# Nanobody swaps against a DUF4825 domain-containing protein

The target is a DUF4825 domain-containing protein from *Macrococcus*.

Target sequence: MKIGGPPVNKLLIAITILLLSACGQQKVDNVDSLWKHKTEYVGDNSKVINILSEAGAKDIGDYKIKIESDKKPYGLKVNYENVKDMDPEQLEKLAAVTMGLVGNLERMQINADGKDYDYTIDEINKKFNKDVKDLSKDKQKLKSFLEK

Starting nanobody, numbered sequentially rather than by an antibody scheme: QVQLVETGGGLVQPGGSLRLSCTASGFSFGDFPMNWVRQAPGKGLEWLSGISSDGGSTYYADSVKGRFTISRDNAKNTLYLQMNSLQPDDTAVYFCAKIWPTFLGVEVEDDKPDYWGQGTQVTVSS

The two are predicted to dock like this:
Amino acid sequence: MKIGGPPVNKLLIAITILLLSACGQQKVDNVDSLWKHKTEYVGDNSKVINILSEAGAKDIGDYKIKIESDKKPYGLKVNYENVKDMDPEQLEKLAAVTMGLVGNLERMQINADGKDYDYTIDEINKKFNKDVKDLSKDKQKLKSFLEK
Amino acid sequence: QVQLVETGGGLVQPGGSLRLSCTASGFSFGDFPMNWVRQAPGKGLEWLSGISSDGGSTYYADSVKGRFTISRDNAKNTLYLQMNSLQPDDTAVYFCAKIWPTFLGVEVEDDKPDYWGQGTQVTVSS
């Protein structure tokens, strides 16, 4: 008990990110971690950042966030300072997982390569033909969503 | 008006314990994560610990893991820090904060003003 634990969590996050970069089975390893960090509130920045990281935000590049919870609908901006590798479909999936696991989050903007990608919960639900808020209610749905 | 008031600091001997409290008013305390930070003499701010809005997730800097415990009571709008095994290097002014501007290397900005209290002094001296 004197030694242990906490640095392993940071290493597991780094290892999980590397596994996501290296092979598809990384996504299964992230299910438990994403599930653990689900939250009702976008203001829970520690949980939100863990969700973003585990959903692959760091693979795209270094970023900062702005939480917009002064007025509804509540939002989240993700601003990339540089982009390593980016596919707009990755951004859609990142937004879907994030809005699905953060209960009161209804819009996101991702700025990457000088362009703004805007997402609303309605657009995401329509794109994926499901209510992404169900990802926080059913761990098997989260797992299935991540495997696609 | 938003206020955060830290109490419970003081002088303790090495190995001692203190419990800090932070009482919040003027905002919906239970809707936000909370943090403890400190500032040692002549140094910058150091993030110590964070807790999710419902208290279900807690996070600690390596320097305090195993010695400090963060908790909250949303019915009393109060954040706590139990500090055990205190050492002279823990000497600092301790602040509670609604948001800390970085987490896991990610800069965090909020569209609401950041708020801190005046802090409470903790002195660990033999």

Every structure and binding outcome here is a computed prediction, not a measurement.

## L104F

Q: Does the nanobody swap L104F enhance predicted affinity over the parent, meaning the best design so far?

A: No, it diminishes it. An aromatic ring replaces leucine in CDR3, but neither version docks convincingly, so contacts cannot explain the drop. The starting design remains the parent.

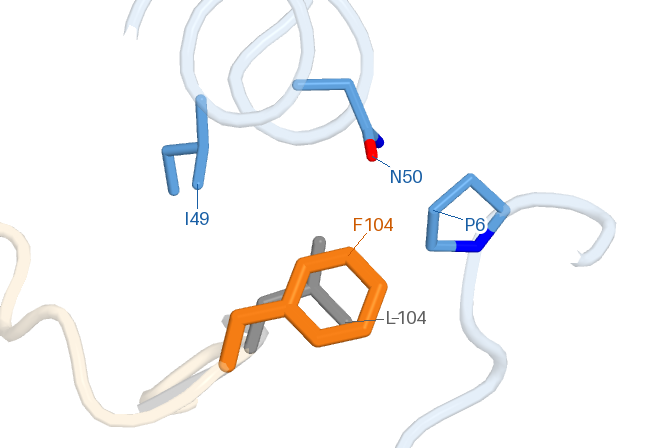
L104F with target P6, I49 and N50, showing the old side chain in gray, the new in orange and target residues in blue. Only one of the repeated predictions is pictured each time, with dashes for its possible hydrogen bonds; the description keeps to bonds found in a majority of the models.

## L104I and E109D

Q: What is the modelled effect of L104I with E109D on binding?

A: Negative. Both CDR3 swaps are conservative, moving a branch point and shortening an acid. The nanobody's placement stays uncertain, as does the cause.

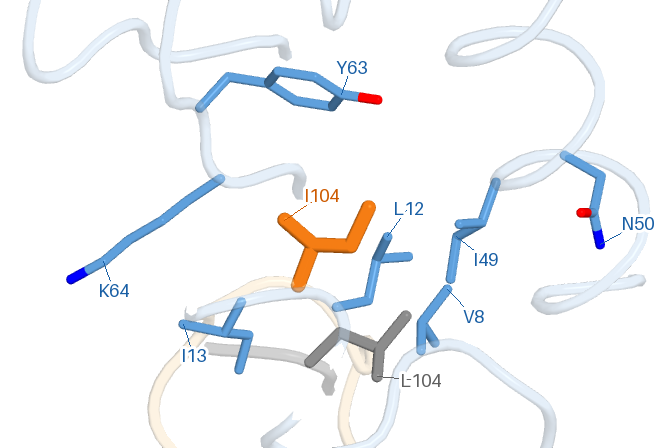
L104I with target residues including I49, N50, Y63 and K64.

## S53W, V108N and K112L

Q: Are S53W, V108N and K112L expected to make the nanobody stick better?

A: No, predicted binding worsens. CDR2 gains a bulky ring, while CDR3 turns polar at 108 and hydrophobic at 112. There is still no reliable binding geometry, and no single swap can be blamed.

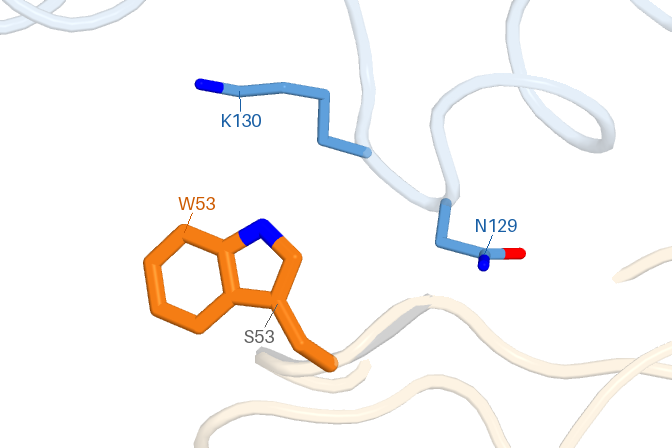
S53W with target N129 and K130, the parent overlaid on the candidate's pose.

## D31R

Q: Would D31R make a stronger or a weaker binder?

A: Stronger, the prediction suggests. The nanobody now takes a defined position, with R31 in CDR1 resting against target loop residue Y41. Arginine's long, positive side chain suits an aromatic ring, and may also suit a loop carrying the acidic D44. This candidate becomes the parent.

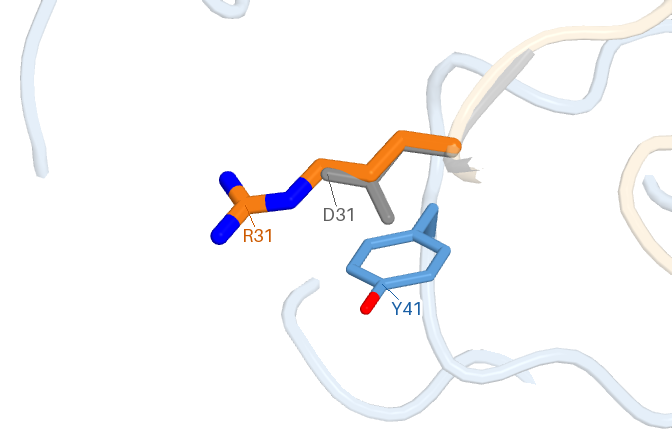
D31R with target Y41, the earlier nanobody overlaid on the new pose.

## Y59Q and P101M

Q: Does Y59Q with P101M improve, impair or maintain binding?

A: It is predicted to impair it severely. In the parent, Y59 in CDR2 lies against target helix residue S46 and hydrogen-bonds to N50, while P101 in CDR3 contacts target I13. The candidate has no dependable placement. Losing either tyrosine's flat ring or proline's rigidity could be responsible.

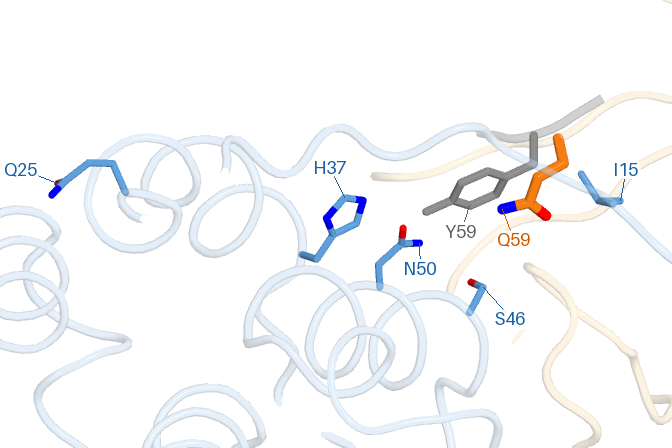
Y59Q with target residues including H37, S46 and N50.

## R31I, S57N and E107Y

Q: What is the expected binding outcome of R31I, S57N and E107Y?

A: Likely much impaired relative to the parent, and the docking becomes uncertain. The swaps remove R31, which meets target Y41, and E107, which forms a salt bridge with target strand residue K64. Those losses seem likelier causes than replacing S57, which only grazes target K36, H37 and K47.

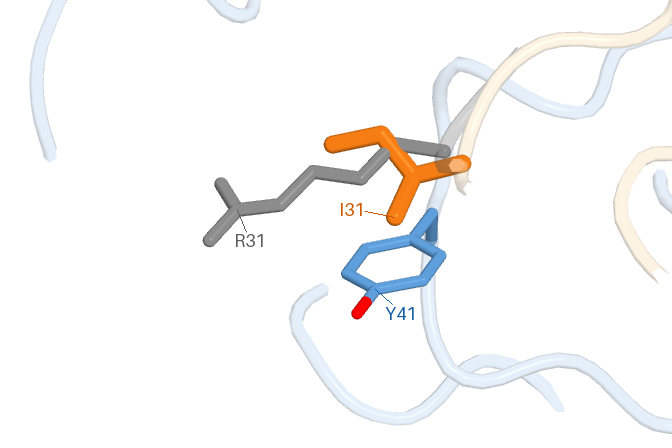
R31I with target Y41, the candidate overlaid on the parent's pose.

## G30R and G56A

Q: Do G30R and G56A enhance computed affinity?

A: No, it is comparable. G30 only skims target Y41, whereas R30 hydrogen-bonds to it. A56 brushes target K47, where glycine has no lasting contact. The nanobody shifts without a clear gain, so neither swap is kept.

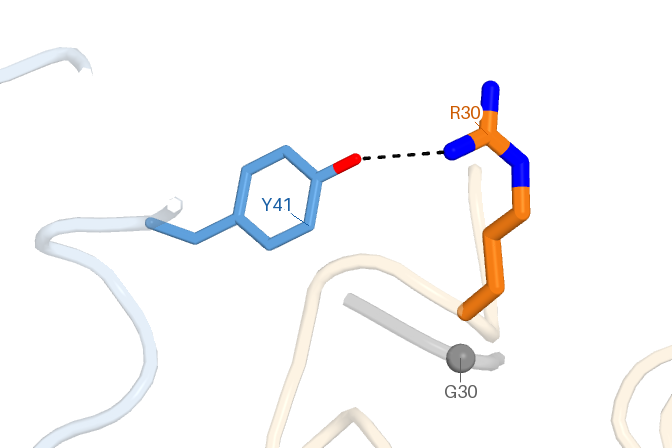
G30R with target Y41.

## Y59S and E107Y

Q: What is the predicted effect of Y59S with E107Y on binding?

A: Strongly negative, with no settled binding geometry. Serine is probably too short to reproduce Y59's contacts with target S46 and N50, and tyrosine cannot replace E107's charge pairing with target K64. Every candidate altering either position fares badly, though neither is changed alone.

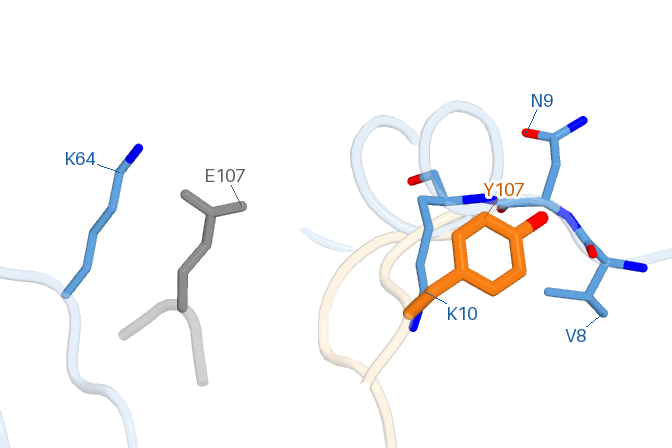
E107Y with target V8, N9, K10 and K64, the candidate overlaid on the parent's pose.

## D111K

Q: Does D111K make the nanobody stick better?

A: No, modelled binding is far worse. D111 in CDR3 pairs its backbone with target I67, sits against E68 and D70, and hydrogen-bonds to the backbone of S69 and D70. With lysine, no convincing complex forms. A short carboxylate can accept hydrogen bonds from backbone amides, whereas lysine's amine cannot, which plausibly explains the loss.

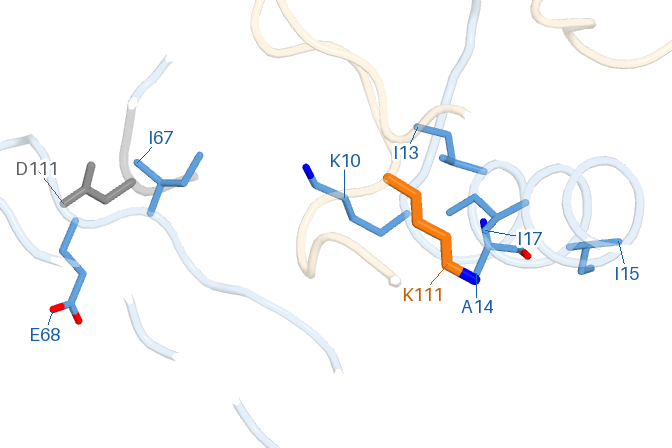
D111K with target residues including I67 and E68, the candidate overlaid on the parent's pose.

## R31K and D110T

Q: Would R31K with D110T make a stronger or a weaker binder?

A: Neither; the prediction is about equivalent. K31 leans on target Y41 as arginine does, suggesting that either long cation serves. As the nanobody shifts, T110 keeps only a trace of D110's contact with target I67, and V108 leaves target N45. The parent stands.

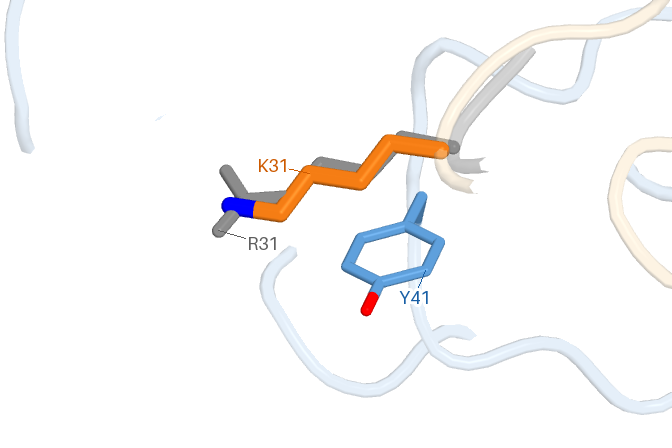
R31K with target Y41.

## D110Y and K112L

Q: Does D110Y with K112L improve, impair or maintain binding?

A: It is predicted to improve it greatly. Y110 keeps the contact with target I67 and also reaches G43, hydrogen-bonding to its backbone. L112 settles against target D70, where lysine only skirts S69 and D70. The nanobody shifts and loses the salt bridge between its D54 and target K47. Closer CDR3 packing may outweigh that loss, but the credit cannot be divided. Both swaps enter the parent.

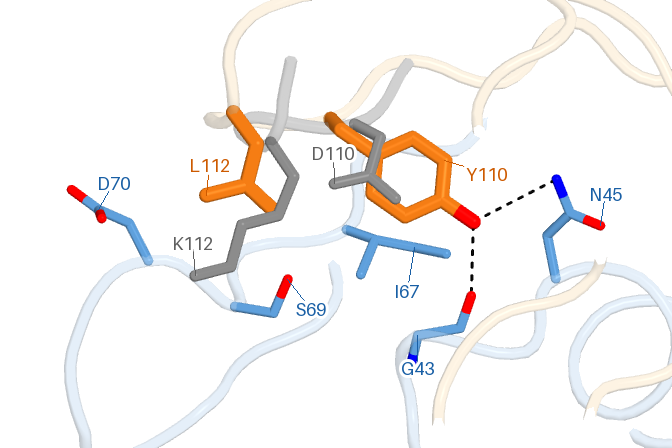
D110Y and K112L with target G43, N45, I67, S69 and D70.

## R31N

Q: What is the expected binding outcome of R31N?

A: Likely much impaired relative to the parent. N31 retains contact with target Y41 and even adds a hydrogen bond to it in a shifted pose, so the contacts alone do not explain the drop. Since arginine beats aspartate and lysine appears tolerated, length and positive charge probably matter here.

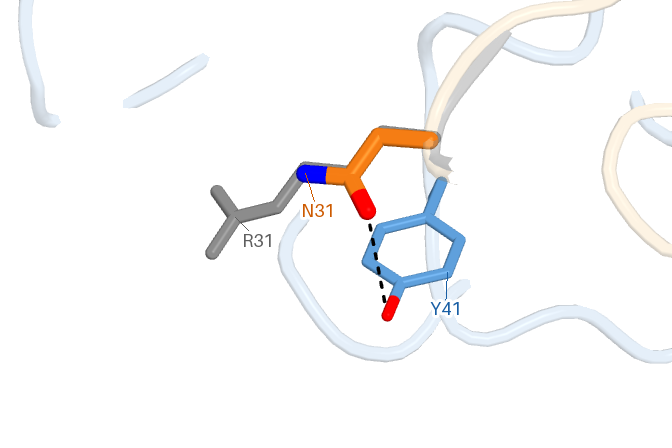
R31N with target Y41.

## G30I and F103D

Q: Do G30I and F103D enhance predicted affinity?

A: No, they sharply diminish it. F103 in CDR3 covers target helix residues S46 and I49, whereas D103 only brushes target T16. In the shifted complex, I30 presses more closely on target Y41 and R31 gains hydrogen bonds to target Y74 and the S69 backbone, but F32 leaves target G43. Replacing a ring with a charge beside hydrophobic I49 is a plausible cause, though it is not tested alone.

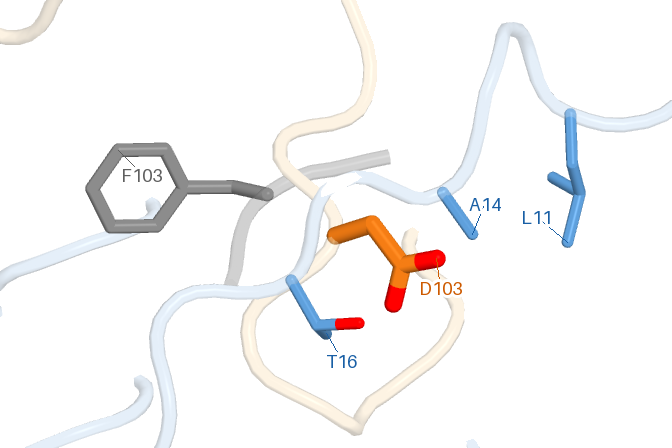
F103D with target L11, A14 and T16, the parent overlaid on the candidate's pose.

## P33T, G56D and Y110D

Q: What is the modelled effect of P33T, G56D and Y110D on binding?

A: Strongly positive. P33 simply rests against target D44. T33 nestles against target D44, N45 and S46, hydrogen-bonding to the D44 and S46 side chains and the N45 and S46 backbone, while its own backbone pairs with G43. Threonine offers a hydroxyl and a backbone NH, both of which proline lacks.

D56 forms a salt bridge with target K47 where glycine has no steady partner, and D54 regains its own. R31 adds a backbone hydrogen bond with target D44. Restoring D110 keeps the contact with target I67 but gives up G43, and E109 loses its salt bridge with target K66. The new polar network probably drives the gain, although no swap is isolated. All three carry forward.

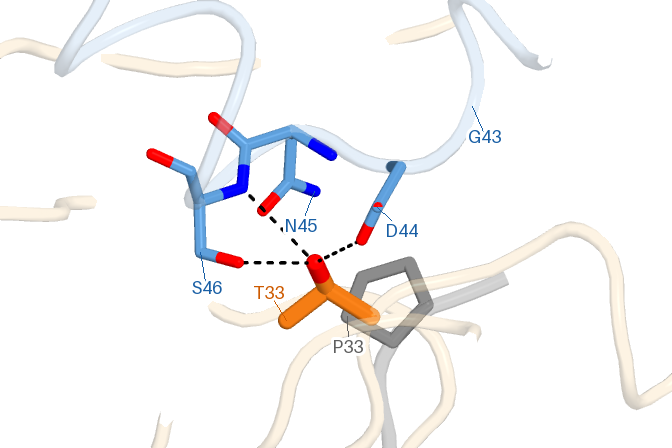
P33T with target G43, D44, N45 and S46.

## G30S, F103Y and L104K

Q: Do G30S, F103Y and L104K make the nanobody stick better?

A: No, predicted binding worsens. S30, like glycine, hardly meets target Y41. Y103 stays against target S46 and I49, and both it and K104 hydrogen-bond to target N50, but L104's backbone bond to target K58 disappears.

The pose shifts, costing R31 its backbone bond with target D44 and loosening T33's packing despite a new hydrogen bond to target N45. Nanobody D54 and D111 also approach target D44 and D70, respectively. These losses and like-charge encounters may outweigh the added bonds.

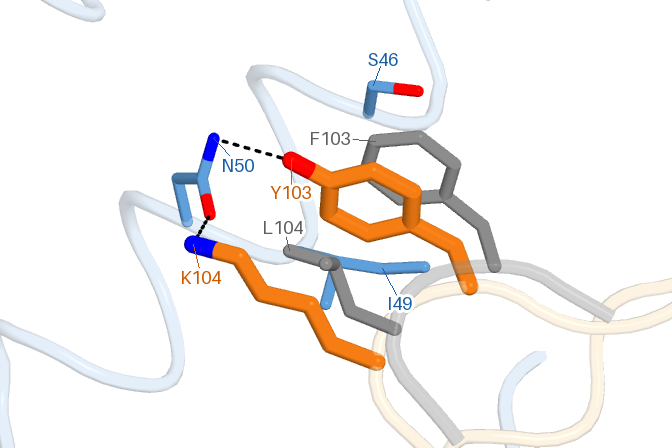
F103Y and L104K with target S46, I49 and N50, the parent overlaid on the candidate's pose.

## F32Y and T33Y

Q: Would F32Y with T33Y make a stronger or a weaker binder?

A: Weaker, by prediction. Y32 keeps the contact with target G43 and adds a hydrogen bond to S69. Y33 still touches target N45 and S46 but loses threonine's hydrogen bonds. The nanobody moves, breaking its R31, Y59 and V108 links to target D44, N50 and N45, respectively. Its framework residues L45 and F95 meet target P6, and its D54 nears the like-charged target D44. A ring at 33 may be too large, though F32Y could contribute.

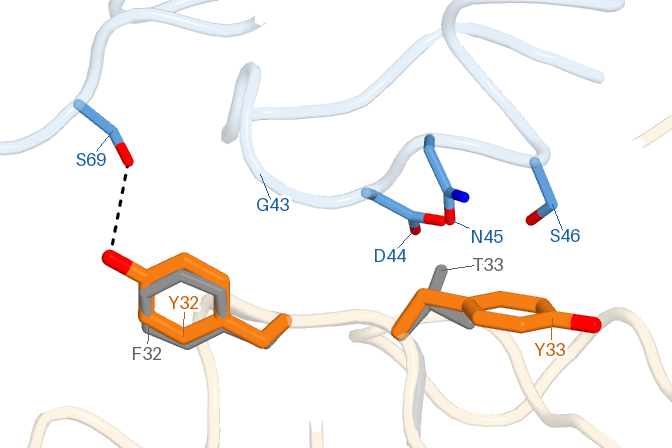
T33Y and F32Y with target G43, D44, N45, S46 and S69, the parent overlaid on the candidate's pose.

## The nanobody and its target

The best candidate overall carries D31R, P33T, G56D and K112L, and is predicted to bind far better than the starting design, with a confidently modelled interface.

Its sequence: QVQLVETGGGLVQPGGSLRLSCTASGFSFGRFTMNWVRQAPGKGLEWLSGISSDGDSTYYADSVKGRFTISRDNAKNTLYLQMNSLQPDDTAVYFCAKIWPTFLGVEVEDDLPDYWGQGTQVTVSS

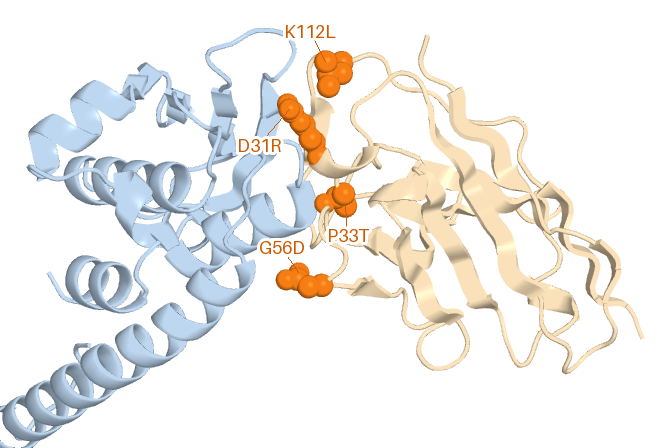
The whole complex, with the target in pale blue, the nanobody in pale orange and side chains that differ from the start as orange spheres.

In CDR1, the predictions favor a long, positive side chain at 31 against target Y41, and a small hydrogen-bonding threonine at 33 beside target G43 to S46. In CDR2, they favor acids at 54 and 56 facing target K47, and tyrosine at 59 against target S46 and N50.

In CDR3, they favor hydrophobic F103, V106 and V108 around target I49 and I65, with the backbone of 107, 109 and 111 paired along the target strand at I65 and I67. Aspartate at 111 holds the target's S69–D70 loop, with leucine at 112 alongside.

They disfavor aspartate or asparagine at 31 and lysine at 111. Less certainly, because the swaps come in combinations, they also disfavor bulk at 33, an acid at 103, and replacing Y59 or E107. No replacement tried for L104 helps, and extra hydrogen bonds are no assurance of better predicted binding when existing contacts are disturbed.